# Shaping a minibinder against a Mesonia nitroreductase

A phenylalanine on a lysine-rich helix marked this site on a nitroreductase from Mesonia, placing a hydrophobic ring amid positive charges. The site's loops added further aromatic residues and several arginines.

Target sequence: MERTIKERRSIFPNQFTGEVIPDAKITELLELAHWAPSHRKTFPWRFHVIGGEAKIAFAEFMADTYKNTTPKFSEFKYHKLKEKVLNSSHIVIINMQPDPEKRVPEWEELAATAMAVQNLWLGATAKGLGGYWSSPSLIDKIPDYLRVADSERCLGLFYLGVPGEAELLRRERPELMNYVKWL

Starting minibinder, 91 residues: NRLIDRAKAAIKAFTAIVDSGKLNRREIEAMIRLAQRMIPQLKAEADELAKSGSDKDKAEAEELRKLANDLEGIVEFLKEQLSDSFAHDSD

In silico complex, binder last:
């Protein structure tokens, strides 16, 4: 477990092989996410999984939404938005449904959803998979694409794939004790 | 226009490096700095050419603006790569 925690990192879609992950493995990762704790067991996470042929329509949606809403169109960015989707085996849309009874503060439900995503990410890393959590500027349009209730909020996209052989950027961390006070 | 040619060459080179998937932090930061220096030059030249009534100058102004927008898109992409992992996941 310690090795997986230290090995987990953002792996971007341009680093994927293009290999397709079996849906059964996606379900296994989502099971790990579902074991995250939530205060008062509200289970606030709502995962929407895009794979296979559905990626084509989603890639077009992402690129076209960018084109239709940006004040400064970039041909480079238009194509990169499509490529991020198409190069990924799956895209896990990370939504949150706040408790309708508001039994807990929203920041706790956000924290619970983030813990669920971290479990998914650690599980992916342990299985030789990878990805990253993207928070695009068009995030507010994704619930409309999904046709979910207005109360369900999108927190971003997890682009999931099989990492290639590419050299990874060096990782460094500030000294832990800068962030720790013993009392 | 030499500025147009330089911008096209830079965009082509940056795109090839991005597509390789083999980026280091220094290269990303250098590409961002270079693009950020070119963008205001392209916009300033486009603004000057837009004052002309010439069809050629109007076409060049439009091309300069498209190139500036593409460089801005590259900068946004590179900053995403840098902010999402480089401080935390770089070795």
């Amino acid at each position: 477990m310690e090795r997986t925690i230290k090995e987990r990192r953002s792996i971007f879609p341009n680093q994927f092989t293009g290999e397709v992950i079996p849906d059964a493995k996606i379900t296994e990762l989502l099971e790990l996410a579902h074991w995250a704790p939530s205060h008062r067991k509200t289970f606030p996470w709502r995962f929407h999984v895009i794979g296979g042929e559905a990626k084509i329509a989603f890639a077009e949606f992402m690129a076209d939404t960018y084109k239709n809403t940006t004040p400064k169109f970039s041909e480079f960015k238009y194509h990169k938005l499509k490529e991020k989707v198409l190069n990924s085996s799956h895209i896990v849309i990370i939504n949150m449904q706040p408790d309708p009874e508001k039994r807990v503060p929203e920041w706790e439900e956000l924290a619970a959803t983030a813990m669920a995503v971290q479990n998914l990410w650690l599980g992916a890393t342990a299985k030789g998979l990878g990805g990253y959590w993207s928070s695009p500027s068009l995030i507010d349009k994704i619930p409309d694409y999904l046709r979910v209730a207005d109360s369900e909020r999108c927190l971003g996209l997890f682009y999931l794939g099989v990492p290639g052989e590419a050299e990874l950027l060096r990782r460094e961390r500030p000294e832990l004790m800068n962030y720790v006070k013993w009392l | 226009n030499r500025l147009i040619d330089r911008a096209k060459a830079a965009i082509k080179a940056f795109t090839a490096i991005v597509d390789s998937g083999k980026l280091n932090r220094r290269e990303i930061e250098a590409m961002i700095r270079l693009a950020q220096r070119m963008i205001p030059q392209l916009k300033a030249e486009a603004d000057e050419l837009a004052k002309s009534g010439s069809d050629k100058d109007k076409a060049e102004a439009e091309e300069l603006r498209k190139l500036a927008n593409d460089l801005e898109g590259i900068v946004e992409f590179l900053k995403e790569q840098l902010s999402d992992s480089f401080a935390h996941d770089s070795d």

Every structure was computed rather than measured, and each outcome came from comparing how the predicted interfaces scored.

Initially, the binder's third helix made most of the contacts. Its Ile74 and Phe77 lay against that ring, target Phe76, while its Glu72, Glu76 and Glu80 paired with target Lys72, Lys77 and Lys84, respectively.

## Trial 1: S85M

S85M scored about level with the starting design. In the binder's tail, Ser85 had grazed target Ser10, whereas the longer methionine rested on target Trp133. Binder Phe86 also settled against target Ser135. The added packing brought no clear benefit, and serine stayed.

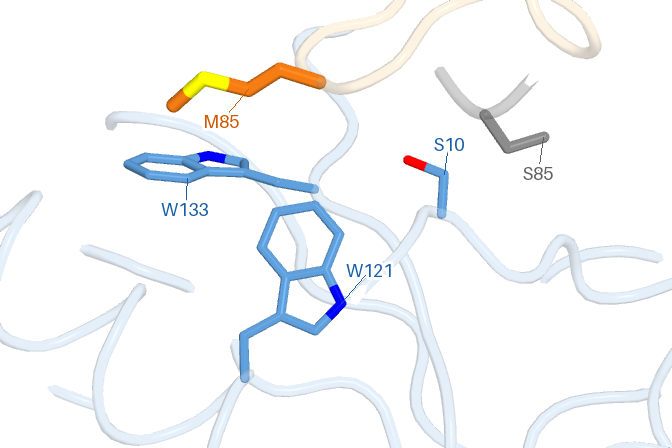
S85M, with the old side chain in gray laid onto the new pose, the new one in orange, and target Ser10, Trp121 and Trp133 in blue. In every panel, a dashed line is a polar contact in that particular model; a bond that most other predictions lack is treated as absent in the text.

## Trial 2: V18D

V18D was predicted to weaken binding. On the binder's first helix, Val18 had only brushed target Asn14 and Lys80; aspartate hydrogen-bonded to the former and formed a salt bridge with the latter. However, it approached the like-charged target Glu83, and binder Asn69 lost its hydrogen bond to the backbone of target Phe73. A charge here may have cost more than it returned, and valine remained.

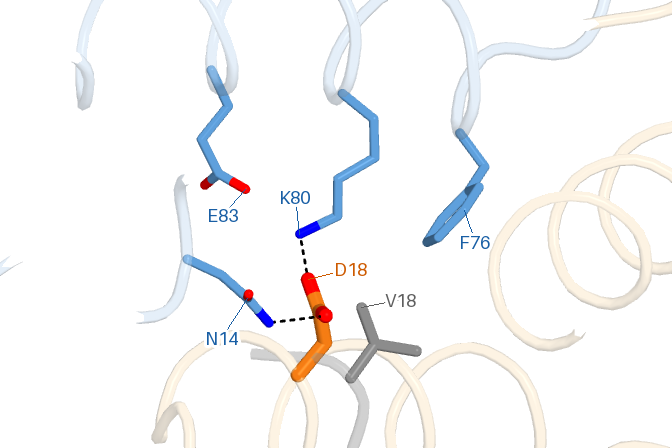
V18D beside target Asn14, Phe76, Lys80 and Glu83.

## Trial 3: D89E+D91N

D89E+D91N outperformed the starting design in silico and became the best design so far. Neither tail aspartate had held a steady contact. Now binder Glu89 made a backbone-to-backbone hydrogen bond with target Ser135 and leaned on target Ser137, which binder Asn91 lightly touched. Anchoring the tail probably helped, although neither replacement was tested alone.

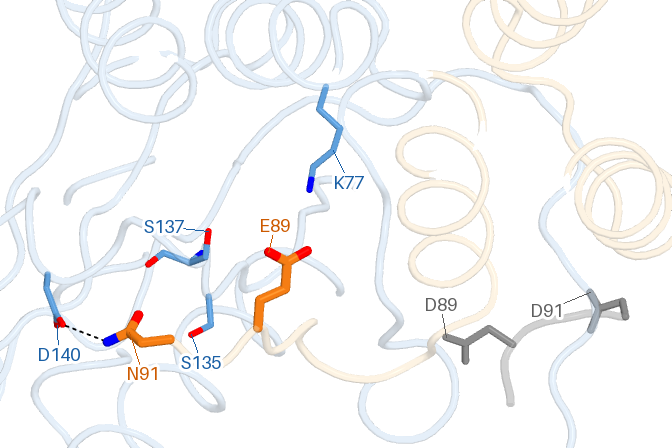
D89E+D91N near target Lys77, Ser135, Ser137 and Asp140, with the old binder laid onto the new pose.

## Trial 4: I28N+D70Y+I74Y

I28N+D70Y+I74Y scored far below the best design so far and was discarded. Binder Ile28 had rested on target Leu169, and binder Ile74 on target Phe76. Binder Asp70 had hydrogen-bonded to target Ser74 and the backbone of Glu75 and Phe76. The variant could not be placed reliably, so lost packing, lost hydrogen bonds and crowding by the tyrosines all remained possible causes.

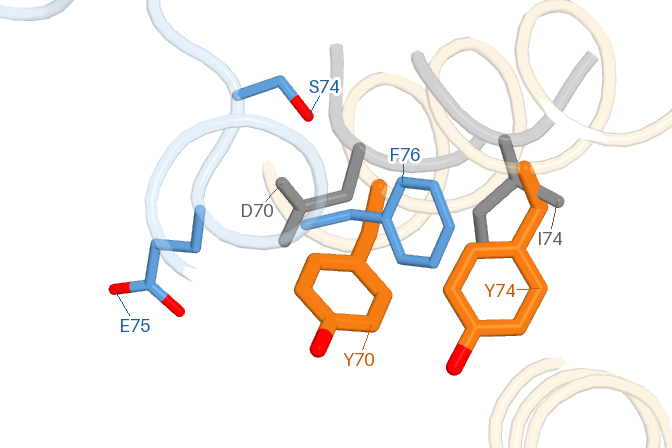
D70Y+I74Y with target Ser74, Glu75 and Phe76.

## Trial 5: F86M+E89F

With F86M+E89F, predicted binding hardly changed, and neither replacement was kept. Binder Met86 lay on target Trp133 as phenylalanine had, suggesting that this contact did not require a ring. Binder Phe89 merely skimmed target Ser135, giving up the backbone bond there and the packing on target Ser137. The contacts did not explain why those losses were tolerated.

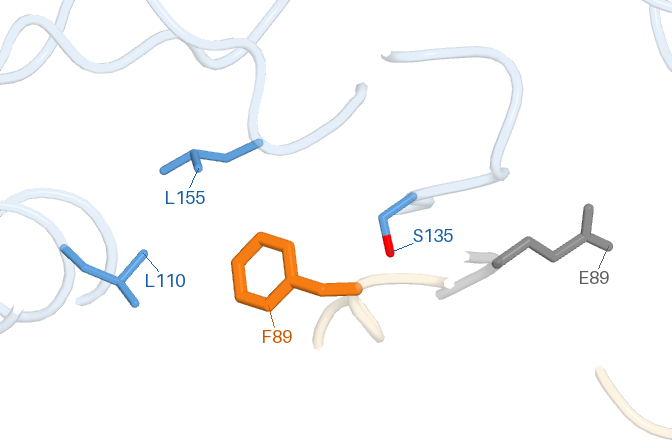
E89F near target Leu110, Ser135 and Leu155, with the old binder laid onto the new pose.

## Trial 6: V18E

The V18E variant was expected to be a weaker binder and was set aside. Glutamate kept valine's backbone bond to target Asn14, added packing and another hydrogen bond there, and paired with target Lys80. Binder His88 gained a bond to the backbone of target Ser135, but binder Asn69 again lost its bond to target Phe73. Both acids thus added local contacts, perhaps at the price of unsettling the third helix.

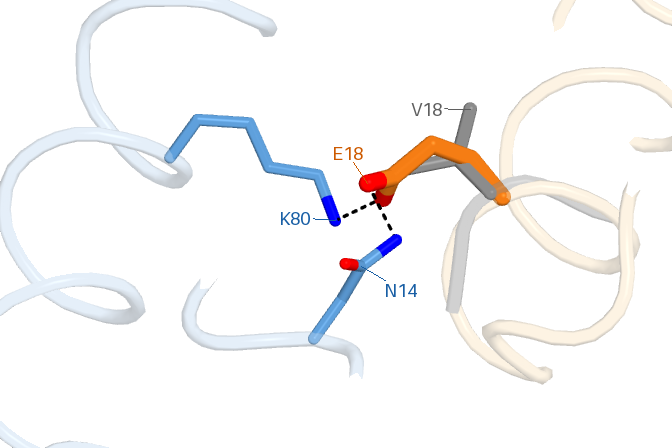
V18E with target Asn14 and Lys80.

## Trial 7: F77E

F77E was predicted to strengthen binding and was carried forward. Like the ring it replaced, binder Glu77 lay against target Phe76 and Lys80, but it also formed a salt bridge with target Lys84. Its methylene groups apparently supplied enough packing while its charge suited the lysines. Elsewhere, binder Gln81 gained a hydrogen bond to target Asn14, and binder Asp84 and Ala87 settled against target Arg9 and Tyr132, respectively.

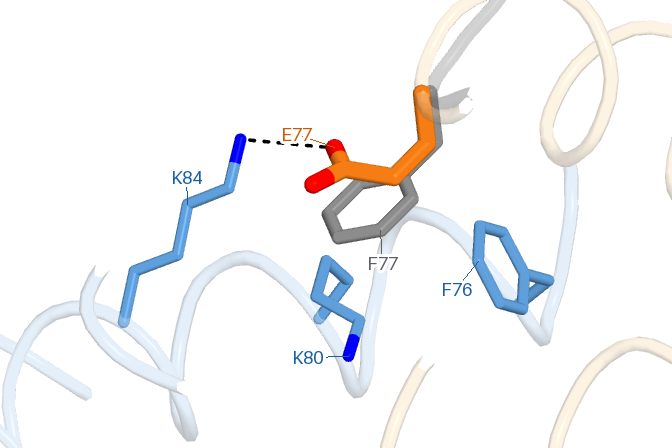
F77E among target Phe76, Lys80 and Lys84.

## Trial 8: D70Q

D70Q underperformed the best design so far in silico, so aspartate stayed. Binder Asp70 had hydrogen-bonded to target Ser74 and the backbone of Glu75 and Phe76, also packing against Glu75. Glutamine retained only the Phe76 bond. A short, negative side chain probably fitted better because the start of a helix exposes backbone NH groups.

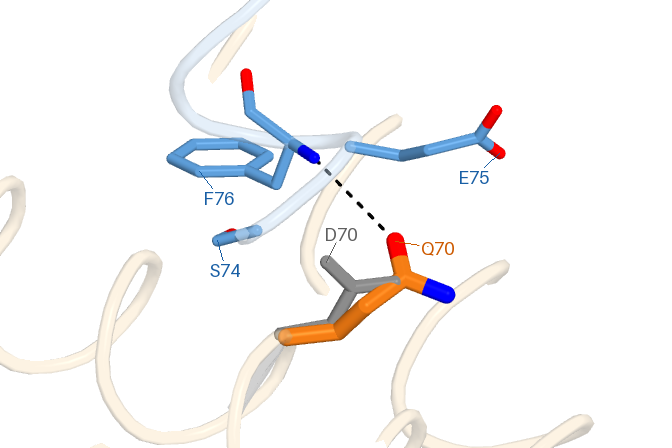
D70Q beside target Ser74, Glu75 and Phe76.

## Trial 9: E89D

E89D scored about the same as the best design so far and was not adopted. By then, binder Glu89 had a salt bridge with target Lys84 and backbone bonds with target Ser135 and Ser137. The shorter aspartate only grazed that serine-bearing loop, but a new backbone bond from binder Ala87 to target Ser135 may have compensated.

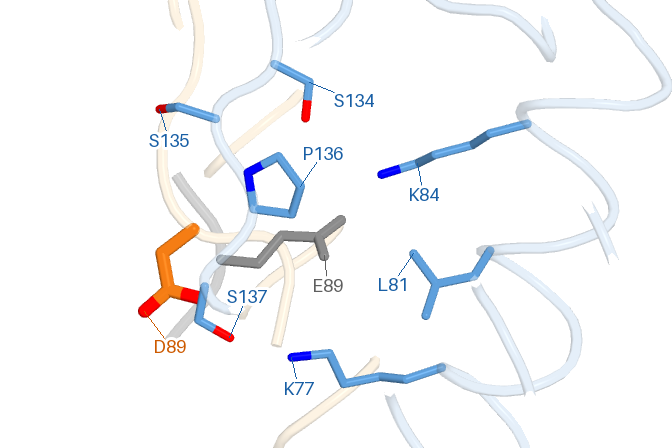
E89D with target residues including Lys84, Ser135, Pro136 and Ser137.

## Trial 10: G73T+D84K

G73T+D84K was predicted to weaken binding greatly and was dropped. Binder Gly73 had lightly touched target Ser74, Phe76 and Lys77, while binder Asp84 had formed salt bridges with target Arg8, Arg171 and Arg173. No dependable arrangement emerged for the variant. Those arginines might have repelled lysine, or threonine might have crowded the target helix; the trial could not separate these effects.

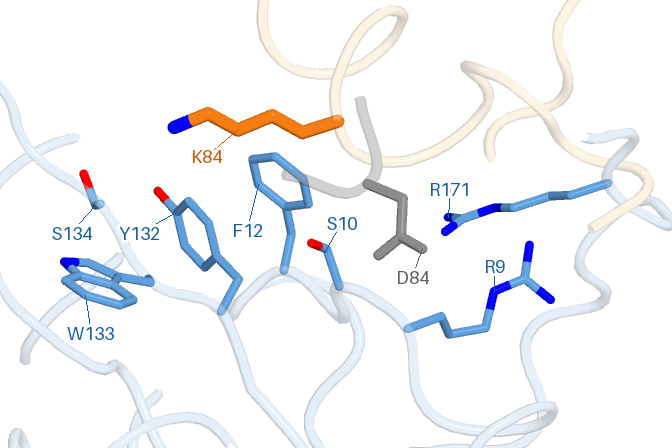
D84K with target residues including Arg9, Ser10, Trp133 and Arg171.

## Trial 11: V18H+E77D

V18H+E77D scored far below the best design so far and went no further. Binder His18 added packing against target Asn14 and Lys80, plus a hydrogen bond to that lysine. Binder Asp77 still met target Phe76 but lost the Lys80 packing and Lys84 salt bridge, and binder Thr15 lost its packing on Phe76. Aspartate's shorter reach was a plausible cause, though histidine could have contributed.

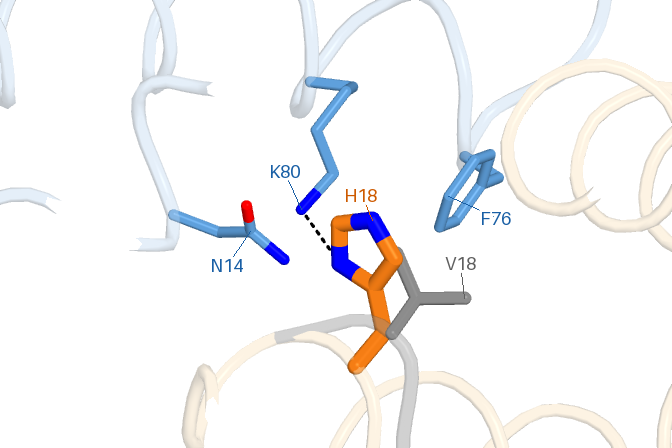
V18H beside target Asn14, Phe76 and Lys80.

## Trial 12: D19N+A87G

D19N+A87G left predicted binding essentially unchanged and was not retained. Binder Asn19 replaced a salt bridge to target Lys80 with a hydrogen bond, while removing a negative charge near target Glu83. Binder Gly87 kept the backbone bond with target Trp133 but lost the Ser135 bond and Tyr132 packing. Binder Glu89 also lost its links to target Lys84 and Ser137. Reduced repulsion may have offset these losses.

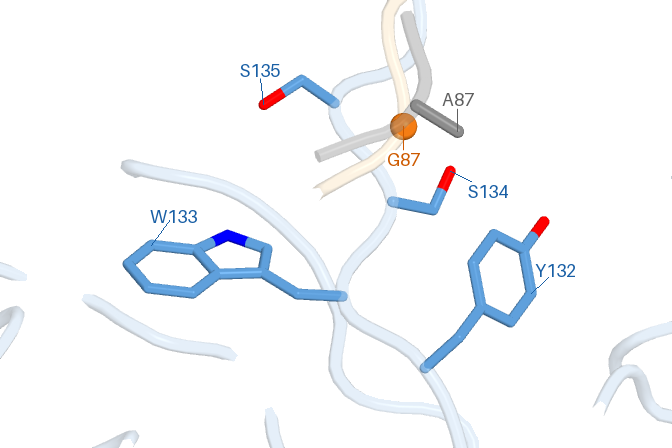
A87G alongside target Tyr132, Trp133, Ser134 and Ser135.

## Trial 13: E72N+G73P+F86N

A much weaker binder was expected from E72N+G73P+F86N, which was rejected. Binder Glu72 had paired with target Lys72, binder Gly73 had sat close to the target helix, and binder Phe86 had rested on target Trp133. The variant's placement was too uncertain to assign contacts. Proline could have distorted the third helix, but either asparagine might also have removed a useful interaction.

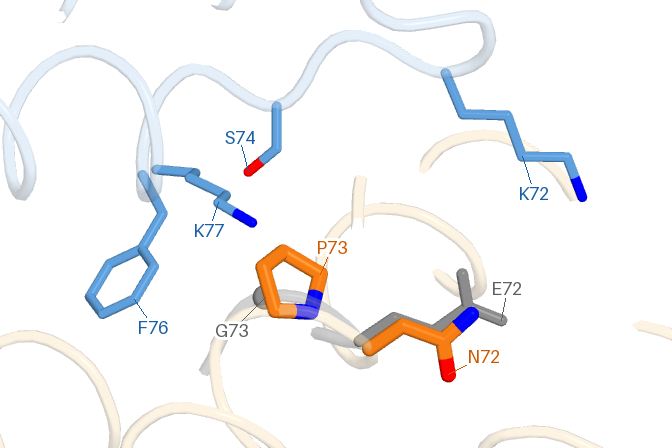
E72N+G73P with target Lys72, Ser74, Phe76 and Lys77.

## Trial 14: V18I+F86I+A87S

V18I+F86I+A87S scored above the best design so far and took its place. Binder Ile18 kept the backbone bond to target Asn14 and reached target Phe76, against which binder Asp70 now also packed. Binder Ile86 preserved the contact with target Trp133, and binder Ser87 retained alanine's packing and backbone bonds. Fuller burial of the target's Phe76 ring offered an explanation, but no single replacement could be credited.

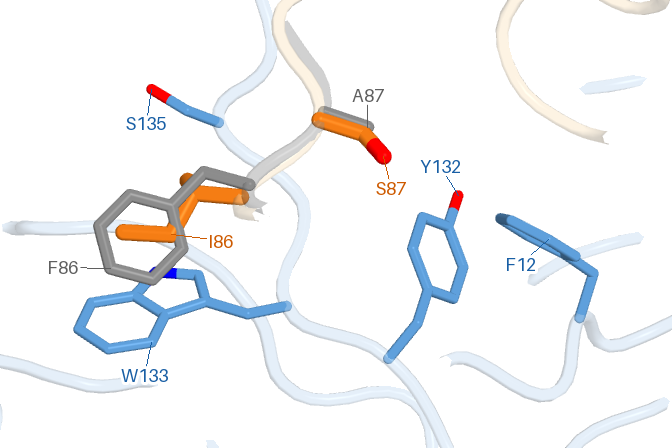
F86I+A87S with target Phe12, Tyr132, Trp133 and Ser135.

## Trial 15: R25Q

R25Q made no appreciable difference in silico, and arginine stayed. At this position on the binder's second helix, both side chains only brushed target Leu169 and Arg170, suggesting a peripheral role.

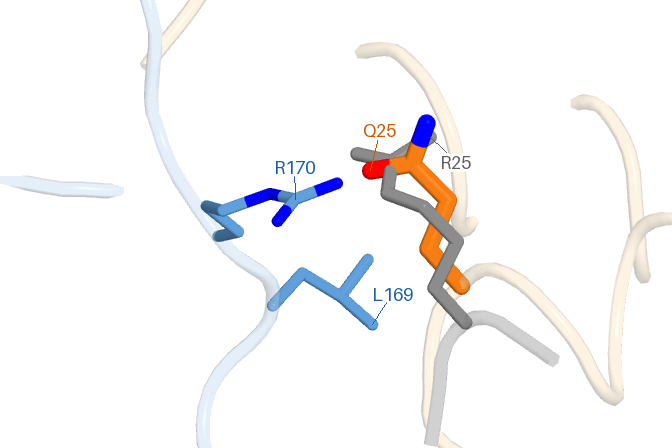
R25Q near target Leu169 and Arg170.

## What this target wanted from a binder

The best design overall came from trial 14. It carried V18I+F77E+F86I+A87S+D89E+D91N and scored far above the start, with a confidently predicted interface.

Final sequence: NRLIDRAKAAIKAFTAIIDSGKLNRREIEAMIRLAQRMIPQLKAEADELAKSGSDKDKAEAEELRKLANDLEGIVEELKEQLSDSISHESN

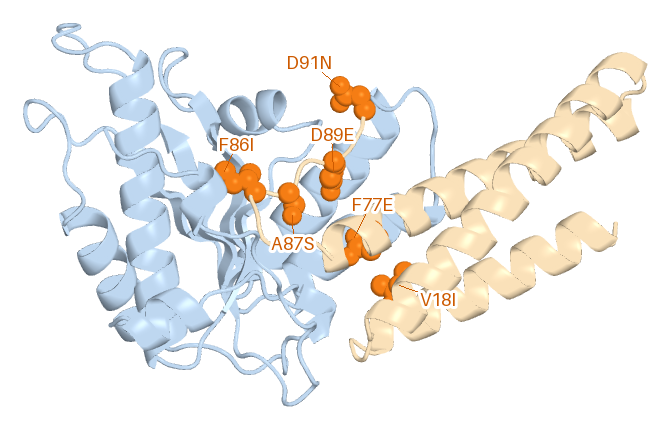
The final complex, with the target pale blue, the binder pale orange and side chains changed from the start shown as orange spheres.

The predictions favored surrounding target Phe76 with binder Thr15, Ile18, Ile74 and Glu77, and meeting the target's lysines with glutamates at binder positions 72, 76, 77 and 80. Short acids occupied two other anchors: binder Asp70 at the start of the target helix, and binder Asp84 among the target's arginines. In the binder's tail, the favored arrangement combined a hydrophobic residue at 86, a small one at 87, and backbone bonds to target Trp133 and Ser135.

The predictions argued against acids at binder position 18 and glutamine at 70. Less certainly, because they came in combinations, they disfavored tyrosines at 70 and 74, threonine or proline at 73, aspartate at 77 and lysine at 84.